# Editing a nanobody against an EthD domain-containing protein

The target is an EthD domain-containing protein from Mycosphaerellales: MVYQFMVFAPRKAGITHEYFKQRYERHMQMIEGLCKGAEPLSHTRFYPIHDSNTDKPVLLAGEPGENDYSTIVLMEFQDEAAFQRFYQSLLTEEANDKILADEAGFWERKGMKAFAVESCKTWGS

The starting nanobody, numbered sequentially, is: QVQLQESGGGLVQAGGSLRLSCAAAGRTDSTYNYGWFRQAPGKEREFVGTMAGLWGITYYADSVKGRFIISRDNAKNTVYLQMNSLKPEDTAVYYCAAGKGKVDVPSSYAYWGQGTQVTVSS

Modelled complex:
């Protein structure tokens, strides 16, 4: 059974969604280098489409929130132990310091949420 | 230098709950992992759980998983250990620790509190 972990991340105040996306994609290059041998099966960033004039998410339903997420991330691992190996590979002092310093430039940690999730499917394979 | 002070220990009946606090002073807003360890008389100090500095993810020993919850109040520089469904086997001195590296190894923690006694009566 694949272990799935989702992260919901708002952007830092004062930056555009496009800048957030560019920073996160560069951030992932750093993460890839730091977690050698402990990589997830996949790391998918979902960026809500934003209105170019207002820089607000284009909501298909619902009401706008105060701290809307600028990305939703799905990570997949072979099992929970694989997730723990990935996470702990990033806890070295060098890796941890680099990750937190880079995230401070685009990520608002105050509003971040992360969950282990189960997936259930109606259509598809 | 980080200084840690535990509080909230005491006597509680089996099945009860208790919340421990670990007040942190000094350089507390860094990349430190904050761990909880415990030691019963005549036993080695054992890992209880940790909240890692990276992303705040928690990790627990199997013996407490599902019963204990670590949380943090950054405004107060305080880490909490909520202990639920307590058993006599949970009786020990509980220590808060701060460090970097492996989260479940005592030698990874450079700073330790003086401990708080938790006694669970049957």

All structures and binding outcomes here come from computed models of the complex, not from measurements.

## I57R

The predicted effect of I57R on binding is a large reduction. In CDR2, I57 rests against target F5 and Y87, whereas the arginine mutant cannot be placed reliably. Burying a charge among aromatic rings is probably costly. The starting design remains the template, meaning the best design so far.

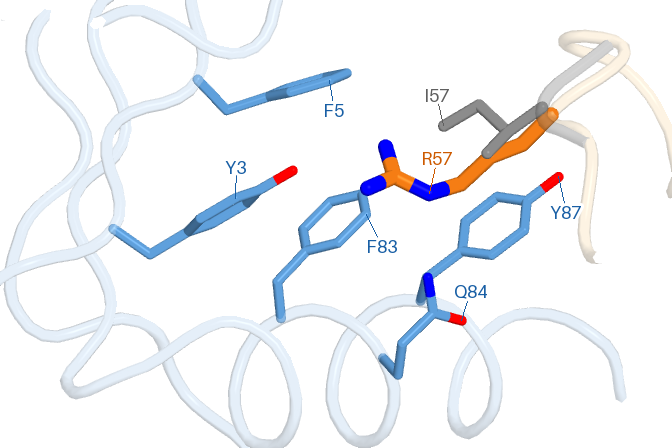
I57R laid onto the template's pose, with the old side chain gray, the new one orange, and target residues including F5, F83 and Y87 blue. Each close-up shows one of several predicted models, with close polar atoms joined by dashes; the text counts only contacts that most of the models share.

## K100R+V103I

K100R+V103I is flagged for a predicted affinity gain. In CDR3, R100 keeps lysine's contact with target E93 and salt bridge to D97, and adds a hydrogen bond to target N96. Binder residue 103 only grazes target Q88 and L91 either way. Arginine's broader hydrogen-bonding group may help, but neither edit is tested alone. Both enter the template.

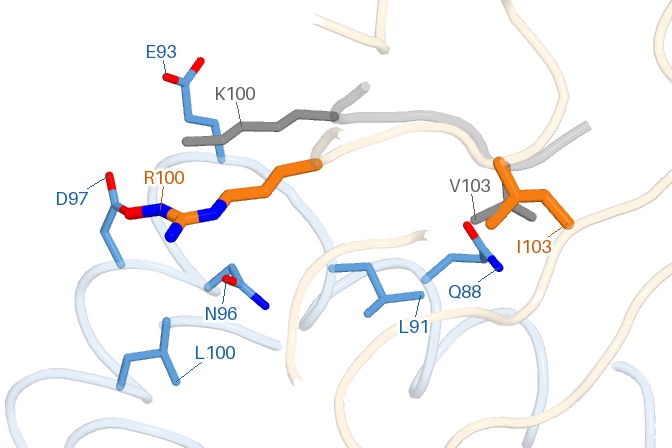
K100R+V103I with target Q88, L91, E93, N96 and D97.

## G53D+I57F+Y59I

Following G53D+I57F+Y59I, the nanobody is expected to bind more tightly. F57 retains isoleucine's contacts with target F5, F83 and Y87 and also reaches A114, suggesting that a ring fills this hydrophobic patch better. I59 still lies against target Q84 and Y87, without tyrosine's hydrogen bond to Q84. The backbone hydrogen bond from binder position 53 moves from target Y87 to R109. All three edits carry forward, their individual shares unknown.

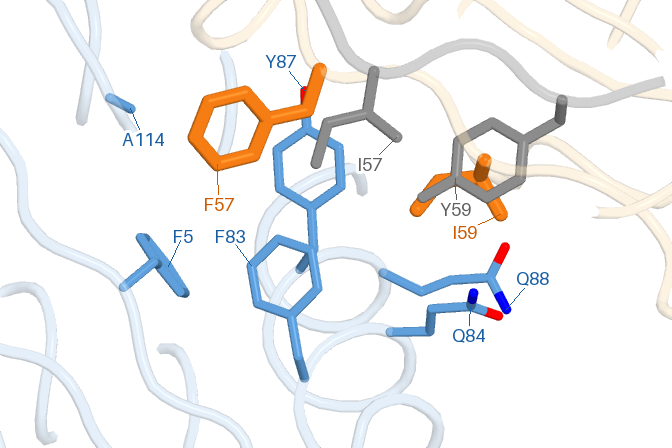
I57F and Y59I with target F5, F83, Q84, Y87 and A114.

## G56V+F57I

Judged against the template, the modelled effect of G56V+F57I is weaker binding. I57 keeps its packing against target Y87 but loses F5, F83, A114 and the backbone hydrogen bond to Y87. V56 merely brushes target R109, and may restrict a turn that glycine allows. Neither edit is kept.

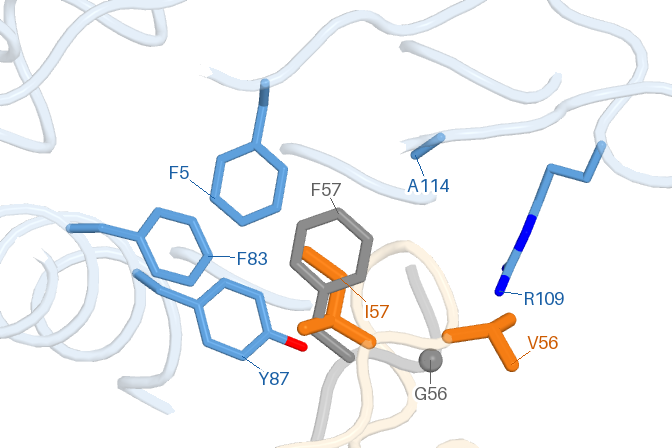
G56V+F57I with target F5, F83, Y87, R109 and A114.

## L54W+D104H

L54W+D104H is flagged for a large predicted affinity loss. Binder L54 nestles among target Y87, L90, L91, I99 and L100, while binder D104 hardly reaches target Q88. The mutant has no dependable binding mode, plausibly because tryptophan is too bulky for leucine's pocket.

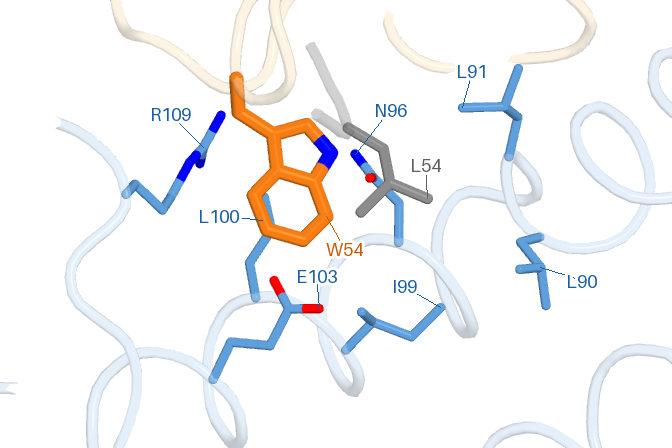
L54W laid onto the template's pose, with target L90, L91, I99 and L100.

## L54K+I59F+R100Y

With L54K+I59F+R100Y, binding is expected to be far weaker. No convincing complex emerges. Lysine would bring charge into the hydrophobic pocket, and tyrosine cannot replace R100's salt bridges, which in this template reach both target E93 and D97. The contribution of I59F is unclear.

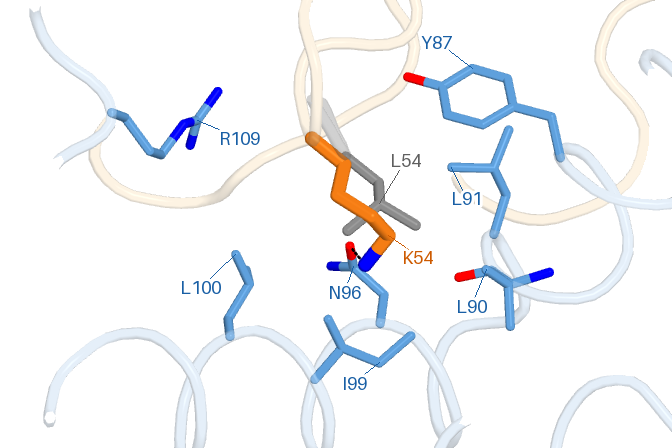
L54K with target Y87, L90, L91, I99 and L100.

## T31A

The computed effect of T31A on binding is about neutral. In this template, T31 of CDR1 has no consistent target contact, and alanine only skims target L100, so little seems to be at stake. The template keeps threonine.

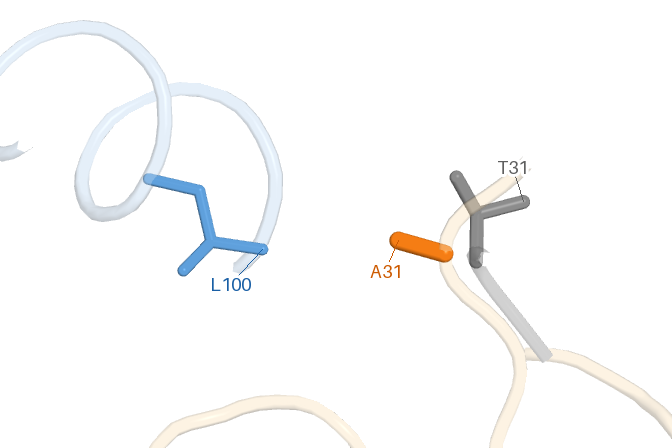
T31A with target L100.

## L54R+W55D

The flag on L54R+W55D is a steep drop in predicted affinity. Binder W55 normally lies against target Y87, L90, I99 and W107 and hydrogen-bonds to E103. The mutant finds no reliable fit, probably because two hydrophobic anchors become charged, with aspartate also facing the acidic target E103.

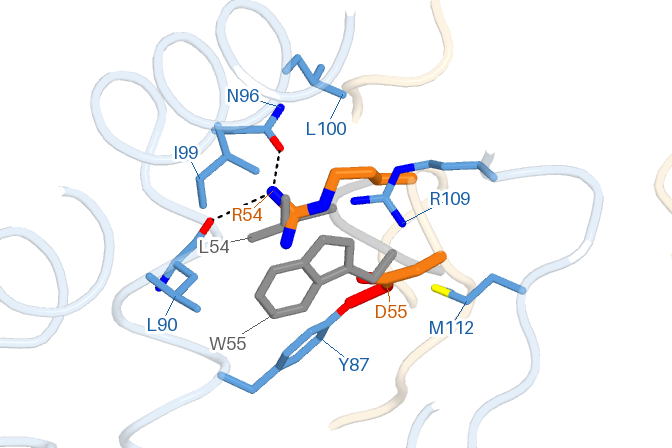
L54R+W55D with target Y87, L90, I99, L100 and R109.

## F57I+G101R+I103Y

After F57I+G101R+I103Y, the nanobody is predicted to bind much less tightly. I57 gives up target A114, while Y103 adds packing against target L91. R101 forms a salt bridge with target E93, but binder R100 loses both of its own. The adjacent arginines may compete for one acidic patch.

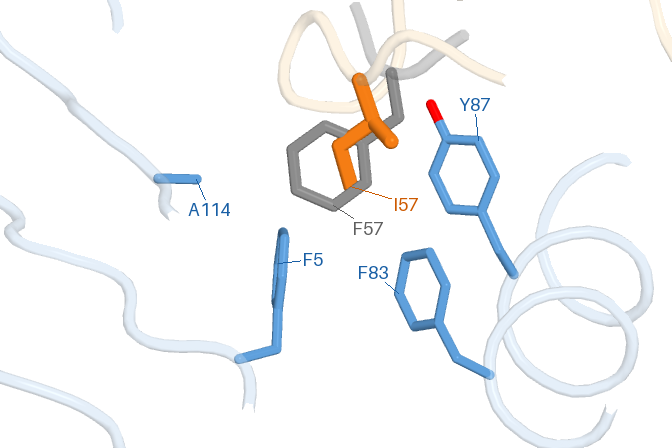
F57I with target F5, F83, Y87 and A114.

## L54F+I103M

The modelled effect of L54F+I103M is a large reduction in binding. The mutant cannot be positioned with confidence. Phenylalanine preserves leucine's hydrophobic character, so shape may matter too, although replacing I103, which leans on target Q88, could contribute.

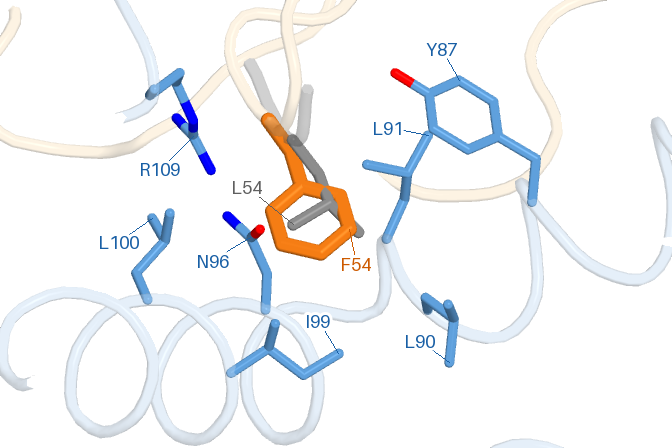
L54F with target Y87, L90, L91, I99 and L100.

## I59Y+R100K

I59Y+R100K, which restores two starting residues, is flagged for a large computed affinity loss. Y59 touches target Q84 and Y87, as isoleucine does. K100 keeps the salt bridge to target D97 but loses E93. Arginine may span the two acids better, though the tyrosine could share the blame.

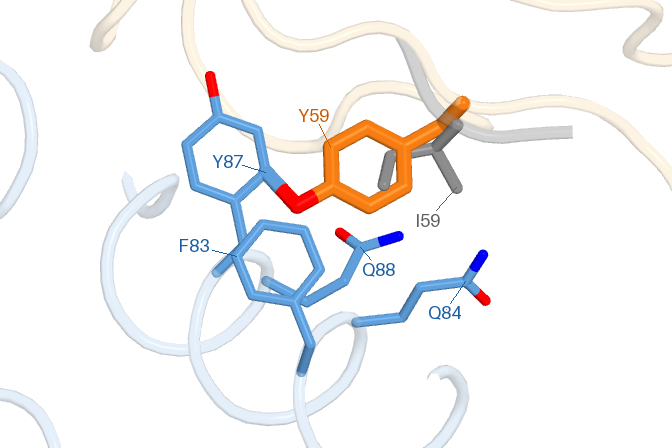
I59Y with target F83, Q84, Y87 and Q88.

## G101I

Following G101I, much weaker binding is expected. Glycine and isoleucine both make only glancing contact around target L91 and E93, so the contacts do not explain the drop. A branched side chain might constrain CDR3 unfavorably.

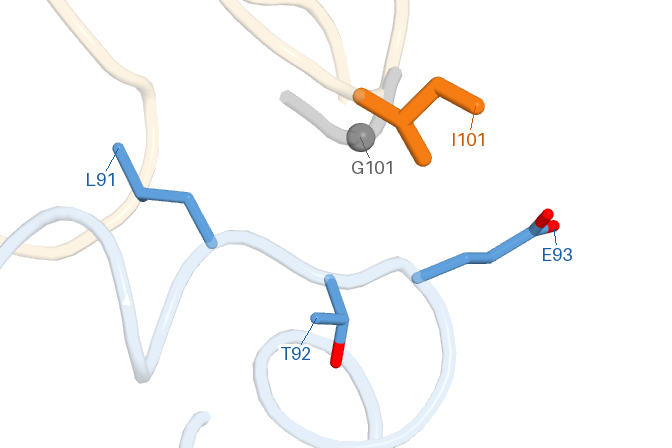
G101I with target L91, T92 and E93.

## F57Y+I103S

The predicted effect of F57Y+I103S is a sharp reduction in binding. Y57 stays against target F5, F83 and Y87 but loses A114, and S103 trades packing for hydrogen bonds with target Q88. Binder L54 and W55 lose packing against target L100 and E103, respectively. Tyrosine's hydroxyl may suit the nonpolar patch poorly, but its effect is not isolated.

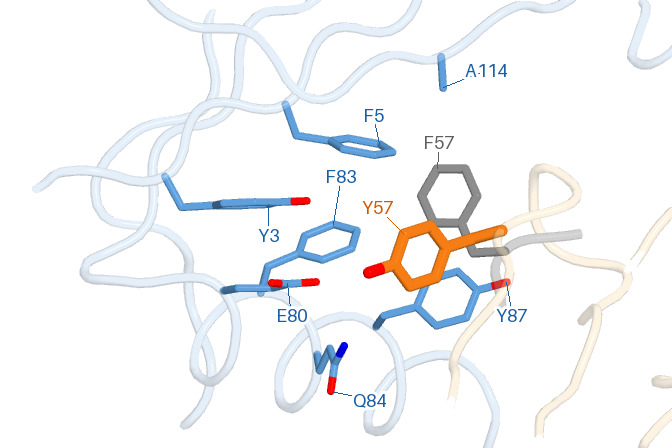
F57Y with target F5, F83, Y87 and A114.

## L54K+G56L+R100S

L54K+G56L+R100S draws a flag for a major loss of predicted affinity. No trustworthy pose results. Likely liabilities are a charge in leucine's pocket, added bulk in the CDR2 turn, and a serine that cannot form salt bridges with target E93 and D97.

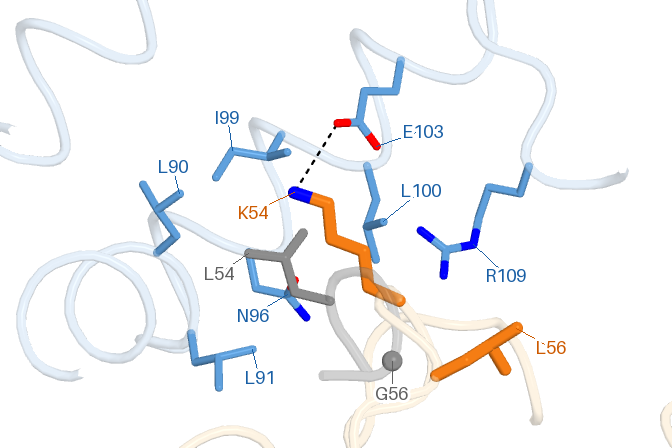
L54K and G56L with target L90, L91, I99, L100 and R109.

## G101D

With G101D, the nanobody is expected to bind more tightly than the template. Where glycine scarcely meets the target, D101 makes backbone-mediated hydrogen bonds with target Q88 and L91, the latter joining the two main chains. Aspartate may favor a loop shape that allows these bonds. Binder K65 gains a salt bridge to target E80, while binder R100 loses its bridge to target E93. The edit joins the template.

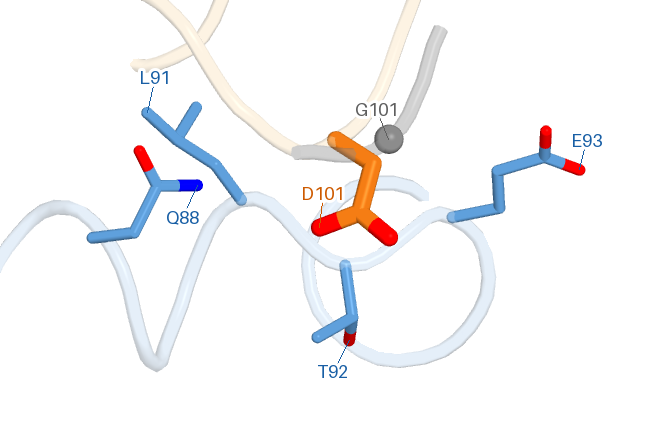
G101D with target Q88, L91, T92 and E93.

## L54F+R100Y

Against the new template, the computed effect of L54F+R100Y is a large reduction in binding. The complex cannot be modelled reliably. Phenylalanine may crowd leucine's pocket, and tyrosine forfeits the charge that pairs with target D97. Both edits are dropped.

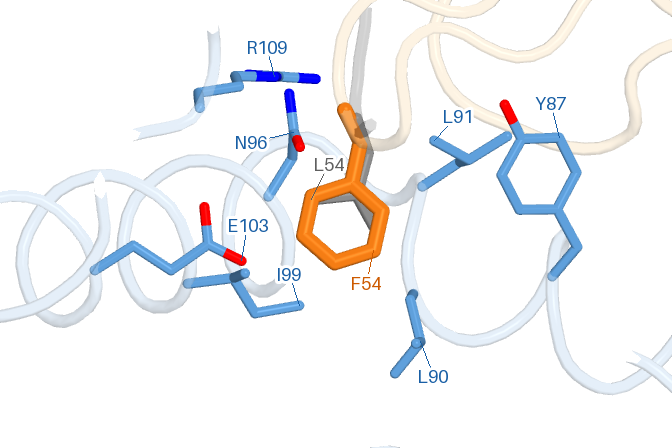
L54F with target Y87, L90, L91 and I99.

## What the predictions favor

The best design carries G53D+I57F+Y59I+K100R+G101D+V103I and is predicted to bind far better than the start: QVQLQESGGGLVQAGGSLRLSCAAAGRTDSTYNYGWFRQAPGKEREFVGTMADLWGFTIYADSVKGRFIISRDNAKNTVYLQMNSLKPEDTAVYYCAAGRDKIDVPSSYAYWGQGTQVTVSS

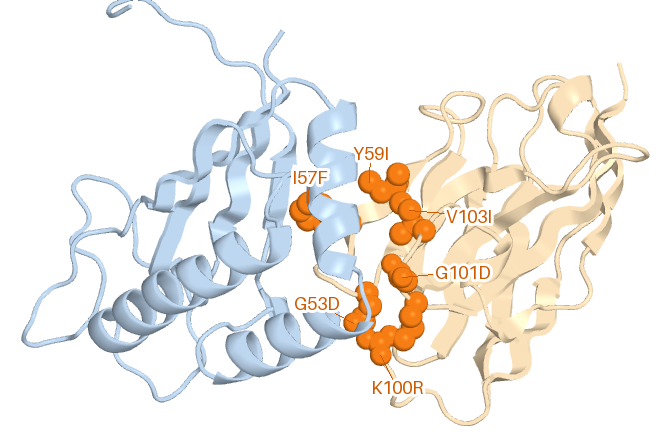
The final complex, with the target pale blue, the binder pale orange and side chains that differ from the start as orange spheres.

The predictions favor a hydrophobic CDR2 gathered around target Y87. That means leucine at 54 among the target's helical aliphatic residues, tryptophan at 55 bonding to target E103, and phenylalanine at 57 against target F5, F83 and A114, with isoleucine at 59 alongside.

In CDR3, they favor arginine at 100 beside target E93 and D97, aspartate at 101, and isoleucine at 103 near target Q88. Only G101D shows its benefit as a single edit.

The models argue against charge at binder positions 54, 55 and 57, larger rings at 54, bulk at 56 or 101, and loss of arginine at 100. Most of these warnings rest on combined edits, but every mutant that replaces L54 loses a reliable pose, making that leucine the first residue to preserve.